# Changing a nanobody against a DUF5659 domain-containing protein

The target, a DUF5659 domain-containing protein from unclassified Synechococcales: MALSDEELLAYASAWGFRCEADALGIMEIYPPRDSEADWKMMQRGDRWVLFAHGEPQLNFYLDDVLKFLKQRRSA

The starting nanobody, numbered sequentially along its chain: QVQLVESGGGLVQSGDSLRLSCTASGRTSSIWVIGWYRQAPGKRRELVADIYSNGKIEYADSVKGRFTISRDNTKDTVYLQMNSLKPEDTAVYYCNAILYGSSEDYWGKGTQVTVSS

In silico complex, binder last:
Amino acid sequence: MALSDEELLAYASAWGFRCEADALGIMEIYPPRDSEADWKMMQRGDRWVLFAHGEPQLNFYLDDVLKFLKQRRSA
Amino acid sequence: QVQLVESGGGLVQSGDSLRLSCTASGRTSSIWVIGWYRQAPGKRRELVADIYSNGKIEYADSVKGRFTISRDNTKDTVYLQMNSLKPEDTAVYYCNAILYGSSEDYWGKGTQVTVSS
Repeated sequence: MALSDEELLAYASAWGFRCEADALGIMEIYPPRDSEADWKMMQRGDRWVLFAHGEPQLNFYLDDVLKFLKQRRSA
Repeated sequence: QVQLVESGGGLVQSGDSLRLSCTASGRTSSIWVIGWYRQAPGKRRELVADIYSNGKIEYADSVKGRFTISRDNTKDTVYLQMNSLKPEDTAVYYCNAILYGSSEDYWGKGTQVTVSS
């Protein structure tokens, strides 16, 4: 599946995740506002770095980012 | 927690080579990934190349085969060897790092690379 960054962000936003660009245009994805989850994802090239509990964990290809978000989306 | 200083930028002609250096200081043993971004006028900042603490290396498709990233841990320095430079490579090149124990990345001030035709 040829998922684009724009399509990923559209899904993430529709599912209630917070999608924000920093001052340099680098995209980040956060849990929903009312969530107590302690993770974020930061775009890095064609991949996304997962941070959890203040630590970088691993990087994800776009398809794996989508799977991660689907498992955590609000209904 | 880490400071990153780039050097080696300059004005060159198409087809030339340049080598950029990024020297890290501070919590350098905590670096999880370190590498290079670039930003051309009117464009978004884009990843060029990086090295993870486990030795994994990534390159942007646009530079594969022309650029080589390497690391000298004894000097806390990361190099970007840029061969066969094109006018499209003209940009400010920034060193960037993510550290264990931080949810933010760190940036250098950048070094200008200009490739004339």

Every structure and binding verdict here comes from computation, not experiment.

## 1. Position 50

Q: What does D50E do in the binder's CDR2?

A: It is predicted to impair binding. Glu50 keeps the salt bridge that Asp50 makes with target Arg44 and adds packing against it, while binder Tyr37 and Ile98 also reach that arginine. These extra contacts do not explain the decline, though the longer acid may fit less comfortably. Asp50 stays.

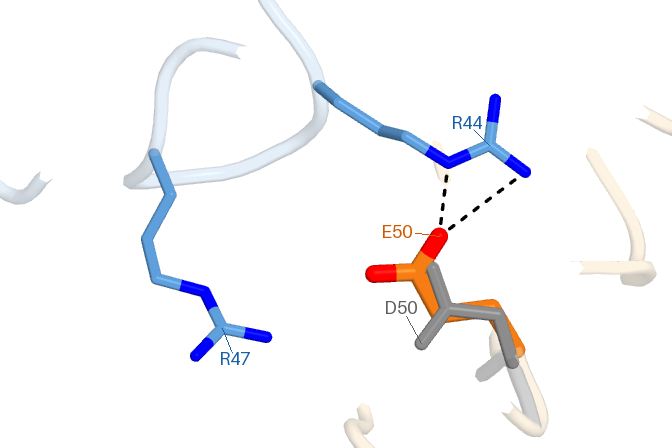
D50E beside target Arg44 and Arg47, with the old side chain gray, the new one orange and target residues blue. These views use one predicted model apiece and draw its polar contacts as dashes; a bond that most other predictions lack is treated as absent in the text.

## 2. Position 58

Q: How does E58Y, also in CDR2, fare?

A: It is predicted to be beneficial, and this candidate becomes the incumbent. Tyr58 gives up the glutamate's salt bridge with target Arg47 but still packs against it, and binder Lys56 no longer sits near that like charge. A ring lying against the arginine may be worth more than an exposed ion pair.

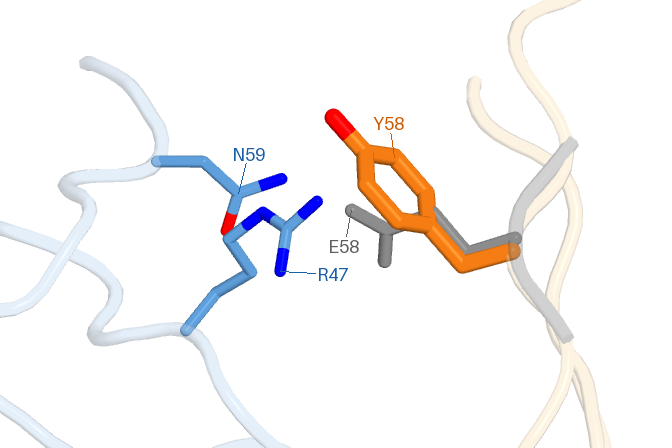
E58Y with target Arg47 and Asn59.

## 3. Positions 99, 100 and 105

Q: What comes of combining L99I, Y100R and D105Y in CDR3?

A: The set is predicted to be neutral, so the incumbent stands. Binder positions 99 and 100 only graze the target, before and after. Tyr105 keeps the aspartate's packing on target Met42, reaches Ile26 and hydrogen-bonds to the Gln43 backbone, but binder Glu104 loses its salt bridge with target Lys40. Gains and losses may cancel.

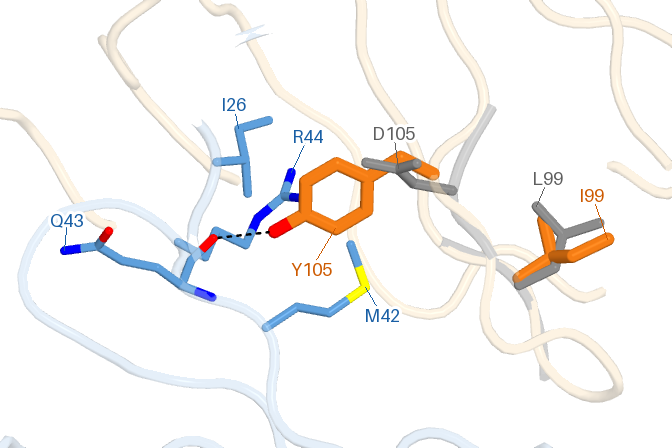
D105Y and L99I, with target Ile26, Met42, Gln43 and Arg44.

## 4. Position 100

Q: And Y100R alone?

A: Predicted binding is essentially unchanged, and Tyr100 remains. Either side chain merely brushes target Glu55 and Pro56. The arginine forms no salt bridge with Glu55, so a nearby opposite charge is no guarantee of pairing.

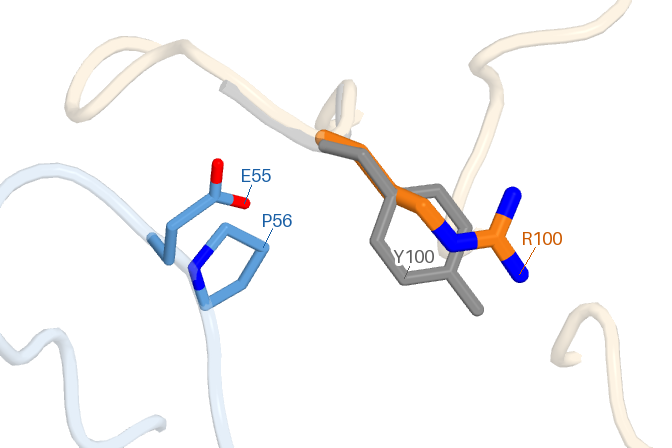
Y100R near target Glu55 and Pro56.

## 5. Positions 100 and 104

Q: What if E104R joins Y100R in CDR3?

A: This pair is also predicted to be neutral and is not kept. Binder Arg100 stays peripheral, while Arg104 trades the glutamate's salt bridge with target Lys40 for a faint touch on Phe51. Since Y100R alone makes no difference, that bridge appears dispensable.

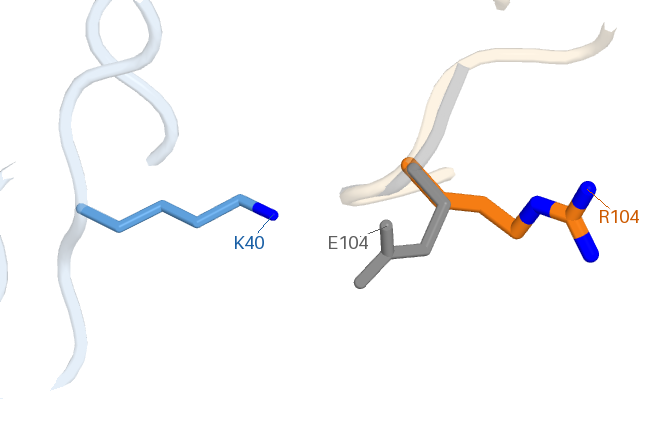
E104R with target Lys40.

## 6. Positions 103 and 105

Q: How does CDR3 respond to S103Y with D105W?

A: The candidate is far inferior by the score and is dropped. The complex cannot be placed reliably, so its contacts are unknown. In the incumbent, Ser103 makes a backbone hydrogen bond to target Lys40 and rests on Phe51, while Asp105 lies against Met42. Either large ring might crowd this region.

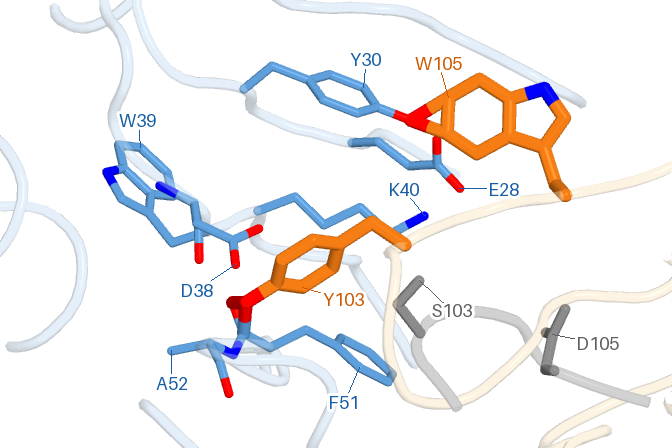
S103Y and D105W, with target residues including Trp39, Lys40 and Phe51.

## 7. Positions 52 and 96

Q: What follows from Y52Q in CDR2 plus N96D in CDR3?

A: Together they are predicted to be deleterious, and neither is kept. Gln52 preserves the tyrosine's hydrogen bond to target Asn59. Asp96 replaces the asparagine's hydrogen bond to target Arg44 with a salt bridge, and binder Asp105 pairs with that arginine too, leaving target Met42. The bridge from binder Glu104 to target Lys40 also goes. Gathering acids around one arginine may cost more than it returns.

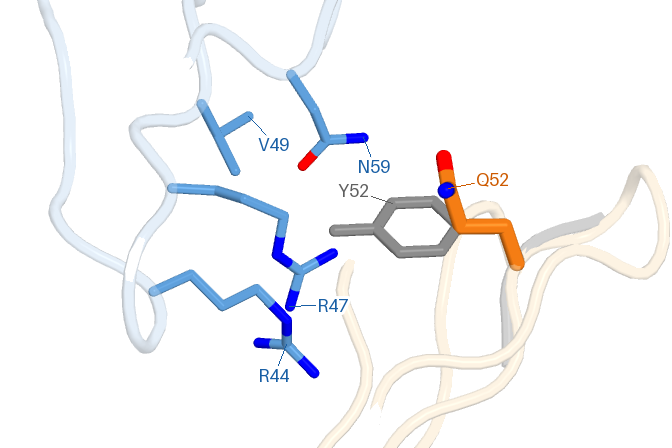
Y52Q with target Arg44, Arg47, Val49 and Asn59.

## 8. Positions 50, 52 and 58

Q: What happens when CDR2 takes D50N, Y52H and Y58H?

A: The set is predicted to impair binding severely, and the incumbent holds. No dependable arrangement emerges. The changes remove the acid that pairs with target Arg44 and replace the tyrosines that meet target Asn59 and Arg47, so the blame cannot be apportioned.

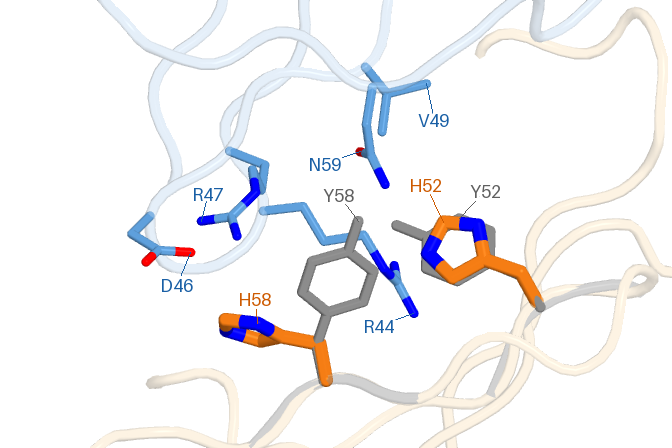
Y52H and Y58H laid onto the incumbent's pose, with target residues including Arg44, Arg47 and Asn59.

## 9. Positions 96 and 101

Q: How does N96D fare alongside G101E in CDR3?

A: The candidate is inferior by the score and is set aside. Asp96 again forms a salt bridge with target Arg44, and again binder Glu104 and Asp105 lose their contacts with target Lys40 and Met42. Glu101 lacks the glycine's backbone hydrogen bond to target Glu55 and only skims it and Gly54. An acid beside an acid may be unwelcome, but neither change is tested alone.

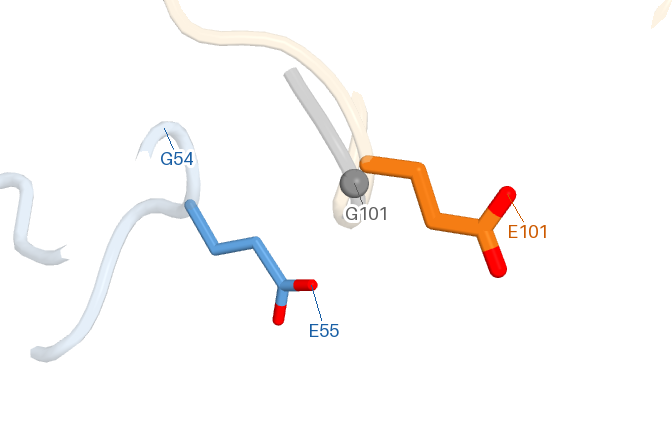
G101E beside target Gly54 and Glu55.

## 10. Positions 32, 101 and 103

Q: What about W32L in CDR1 with G101L and S103R in CDR3?

A: The combination is predicted to be strongly deleterious and is discarded. Its placement is too uncertain to read. In the incumbent, Trp32 covers target Val49, Pro56 and Leu58, while Gly101 and Ser103 make backbone hydrogen bonds to target Glu55 and Lys40. Lost coverage, added bulk or both could be responsible.

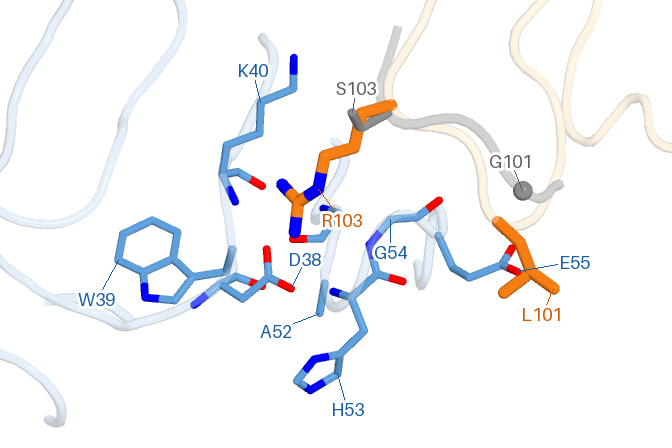
S103R and G101L laid onto the incumbent's pose, with target residues including Lys40, Phe51, Gly54 and Glu55.

## 11. Position 32

Q: What does W32V do by itself in CDR1?

A: It is predicted to impair binding greatly, so Trp32 stays. Valine keeps target Leu58 but loses Val49 and Pro56. Binder Tyr52 and Ile98 pick up contacts on this patch, yet CDR3 loses its backbone hydrogen bonds to target Glu55 and Lys40, gaining one to Gly54. The broad indole probably both covers the patch and steadies the neighbouring loop.

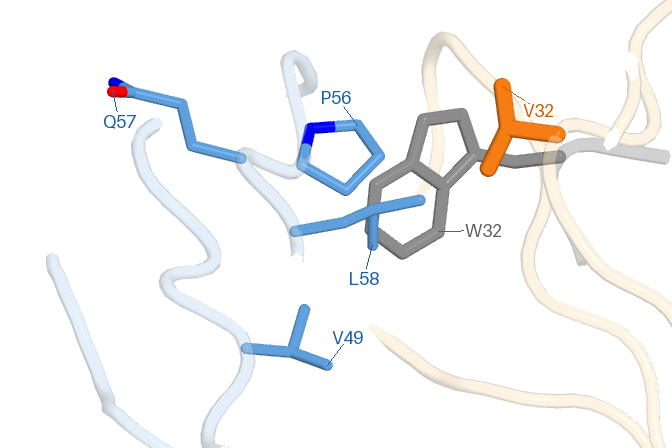
W32V with target Val49, Pro56, Gln57 and Leu58.

## 12. Positions 33, 34 and 105

Q: What results from V33A and I34Q in CDR1, together with D105Y in CDR3?

A: The set is predicted to improve binding and gives the new incumbent. Ala33 largely withdraws from target Arg44, while Gln34, like the isoleucine, hardly meets it. Binder Asp50 now packs on that arginine, and Ile98 on target Val49. Tyr105 again adds target Ile26 and the Gln43 backbone to its Met42 contact. The tyrosine is a plausible contributor, but it also appears in neutral candidate 3, so the credit belongs to the set.

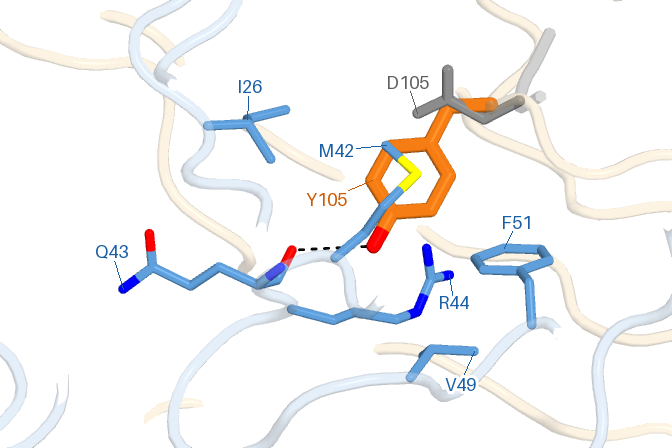
D105Y with target residues including Ile26, Met42, Gln43 and Arg44.

## 13. Positions 100, 102 and 105

Q: Where do Y100H, S102R and Y105D take CDR3?

A: They are predicted to be deleterious, leaving the incumbent in place. His100 gains packing and a hydrogen bond with target Glu55, and Arg102 keeps the serine's backbone pairing with Gly54. Asp105 retains target Met42 but gives up Ile26 and Gln43, and the recent packing by binder Asp50 and Ile98 disappears. Losing the ring at 105 is a likely cause, though it is not isolated.

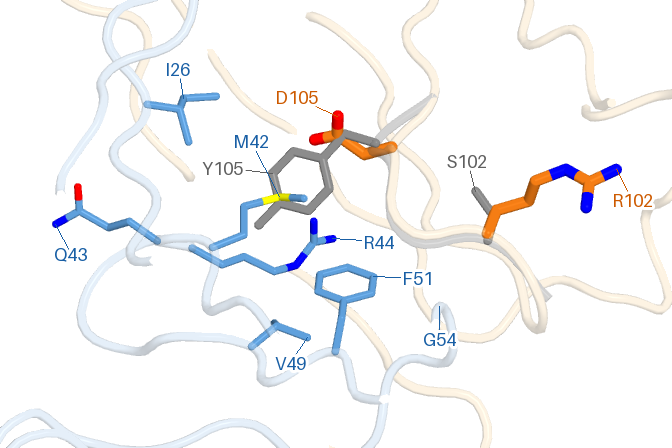
Y105D and S102R, with target residues including Ile26, Met42, Gln43 and Gly54.

## 14. Position 32

Q: What is the effect of W32M in CDR1?

A: By the score it is far inferior, and the tryptophan is retained. Met32 touches target Phe51 and Pro56 but leaves Val49 and Leu58. Binder Gly101 and Ser102 lose their backbone hydrogen bonds to target Glu55 and Gly54. As with valine, being hydrophobic seems insufficient without the indole's breadth.

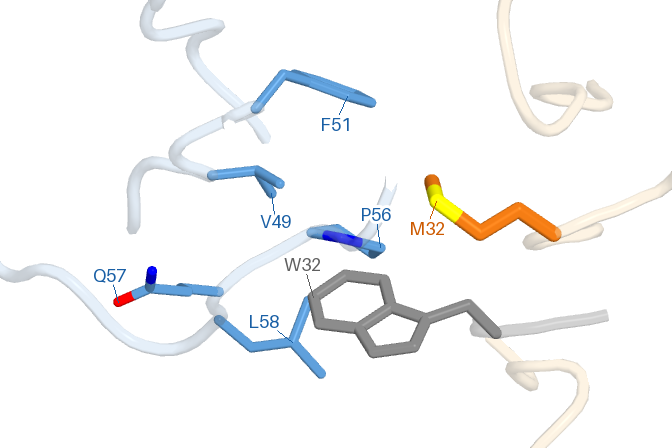
W32M with target Val49, Phe51, Pro56, Gln57 and Leu58.

## 15. Positions 99 and 104

Q: How do L99I and E104R fare together in CDR3?

A: The pair is predicted to be beneficial and is carried forward. Ile99, like the leucine, just grazes target Pro56. Glu104 has no salt bridge left to lose in this background, and Arg104 only brushes target Met42 and Phe51. These contacts do not explain the gain. Each change appears earlier in a neutral candidate, so context may matter.

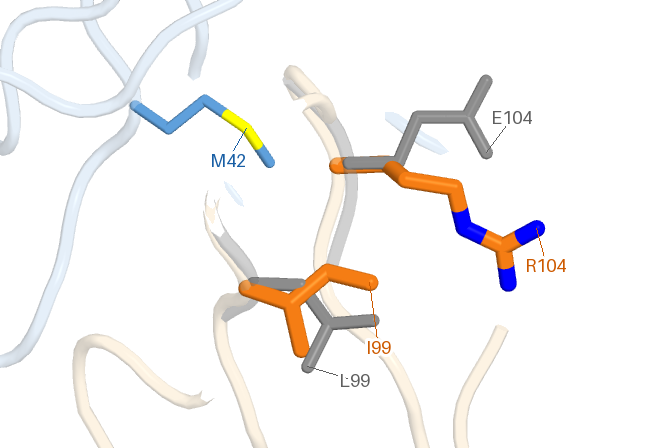
E104R and L99I, with target Met42.

## 16. Positions 58 and 100

Q: What does Y58E in CDR2 do when paired with Y100R in CDR3?

A: The pair is predicted to impair binding and is not adopted. Glu58 swaps packing on target Arg47 for a salt bridge, while binder Asp50 loses its own bridge to that arginine. Binder Tyr52 exchanges hydrogen bonds to target Arg44 and Arg47 for one to Asn59. Arg100 remains marginal and is neutral alone in candidate 4, so position 58 is the likelier cause, in agreement with candidate 2.

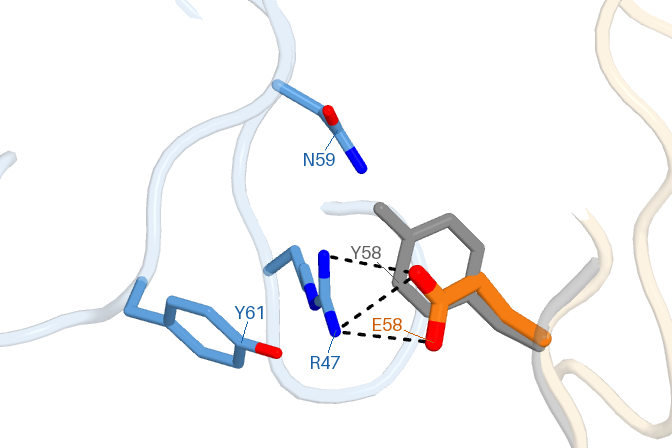
Y58E with target Arg47, Asn59 and Tyr61.

## 17. Positions 50 and 103

Q: What comes of D50E in CDR2 with S103N in CDR3?

A: The pair is predicted to be severely deleterious, and the incumbent stands. The complex has no trustworthy placement. In the incumbent, Asp50 bridges target Arg44 and Arg47, and Ser103 sits against target Lys40 and Phe51. D50E is unfavourable alone in candidate 1, and the larger residue at 103 may add to the damage.

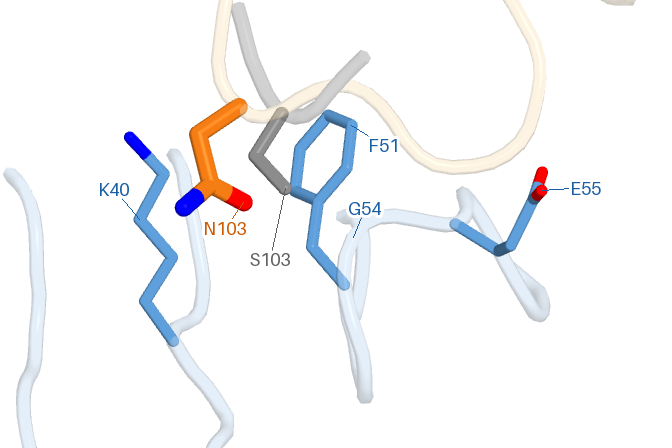
S103N laid onto the incumbent's pose, with target Lys40, Phe51, Gly54 and Glu55.

## What the predictions favor

Candidate 15 is the best overall, carrying V33A, I34Q, E58Y, L99I, E104R and D105Y. It is far superior to the start by the score, and its interface is modelled with confidence.

Its sequence: QVQLVESGGGLVQSGDSLRLSCTASGRTSSIWAQGWYRQAPGKRRELVADIYSNGKIYYADSVKGRFTISRDNTKDTVYLQMNSLKPEDTAVYYCNAIIYGSSRYYWGKGTQVTVSS

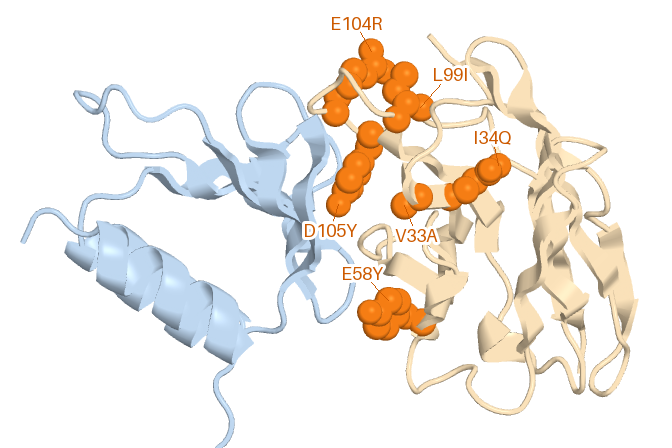
The final complex, with the target pale blue, the binder pale orange and side chains that differ from the start as orange spheres.

The predictions favor a broad aromatic at binder position 32, where tryptophan covers target Val49, Pro56, Gln57 and Leu58, with binder Ile98 packing alongside. Around target Arg44 and Arg47 they favor a short acid, Asp50, supported by uncharged Asn96, Tyr52 and Tyr58.

In CDR3, they favor keeping Gly101, Ser102 and Ser103, which make backbone hydrogen bonds to target Glu55, Gly54 and Lys40. Tyr105 suits the surface formed by target Ile26, Met42 and Arg44, beside binder Trp107 on target Leu24 and Ile26. Binder positions 100 and 104 tolerate arginine.

The predictions disfavor shrinking Trp32, lengthening Asp50 and placing an acid at binder position 58. Aspartate at 96 and larger residues at 101 or 103 also fare poorly, though they are tried only in combinations. On this target, an added salt bridge is by itself a poor guide to better predicted binding.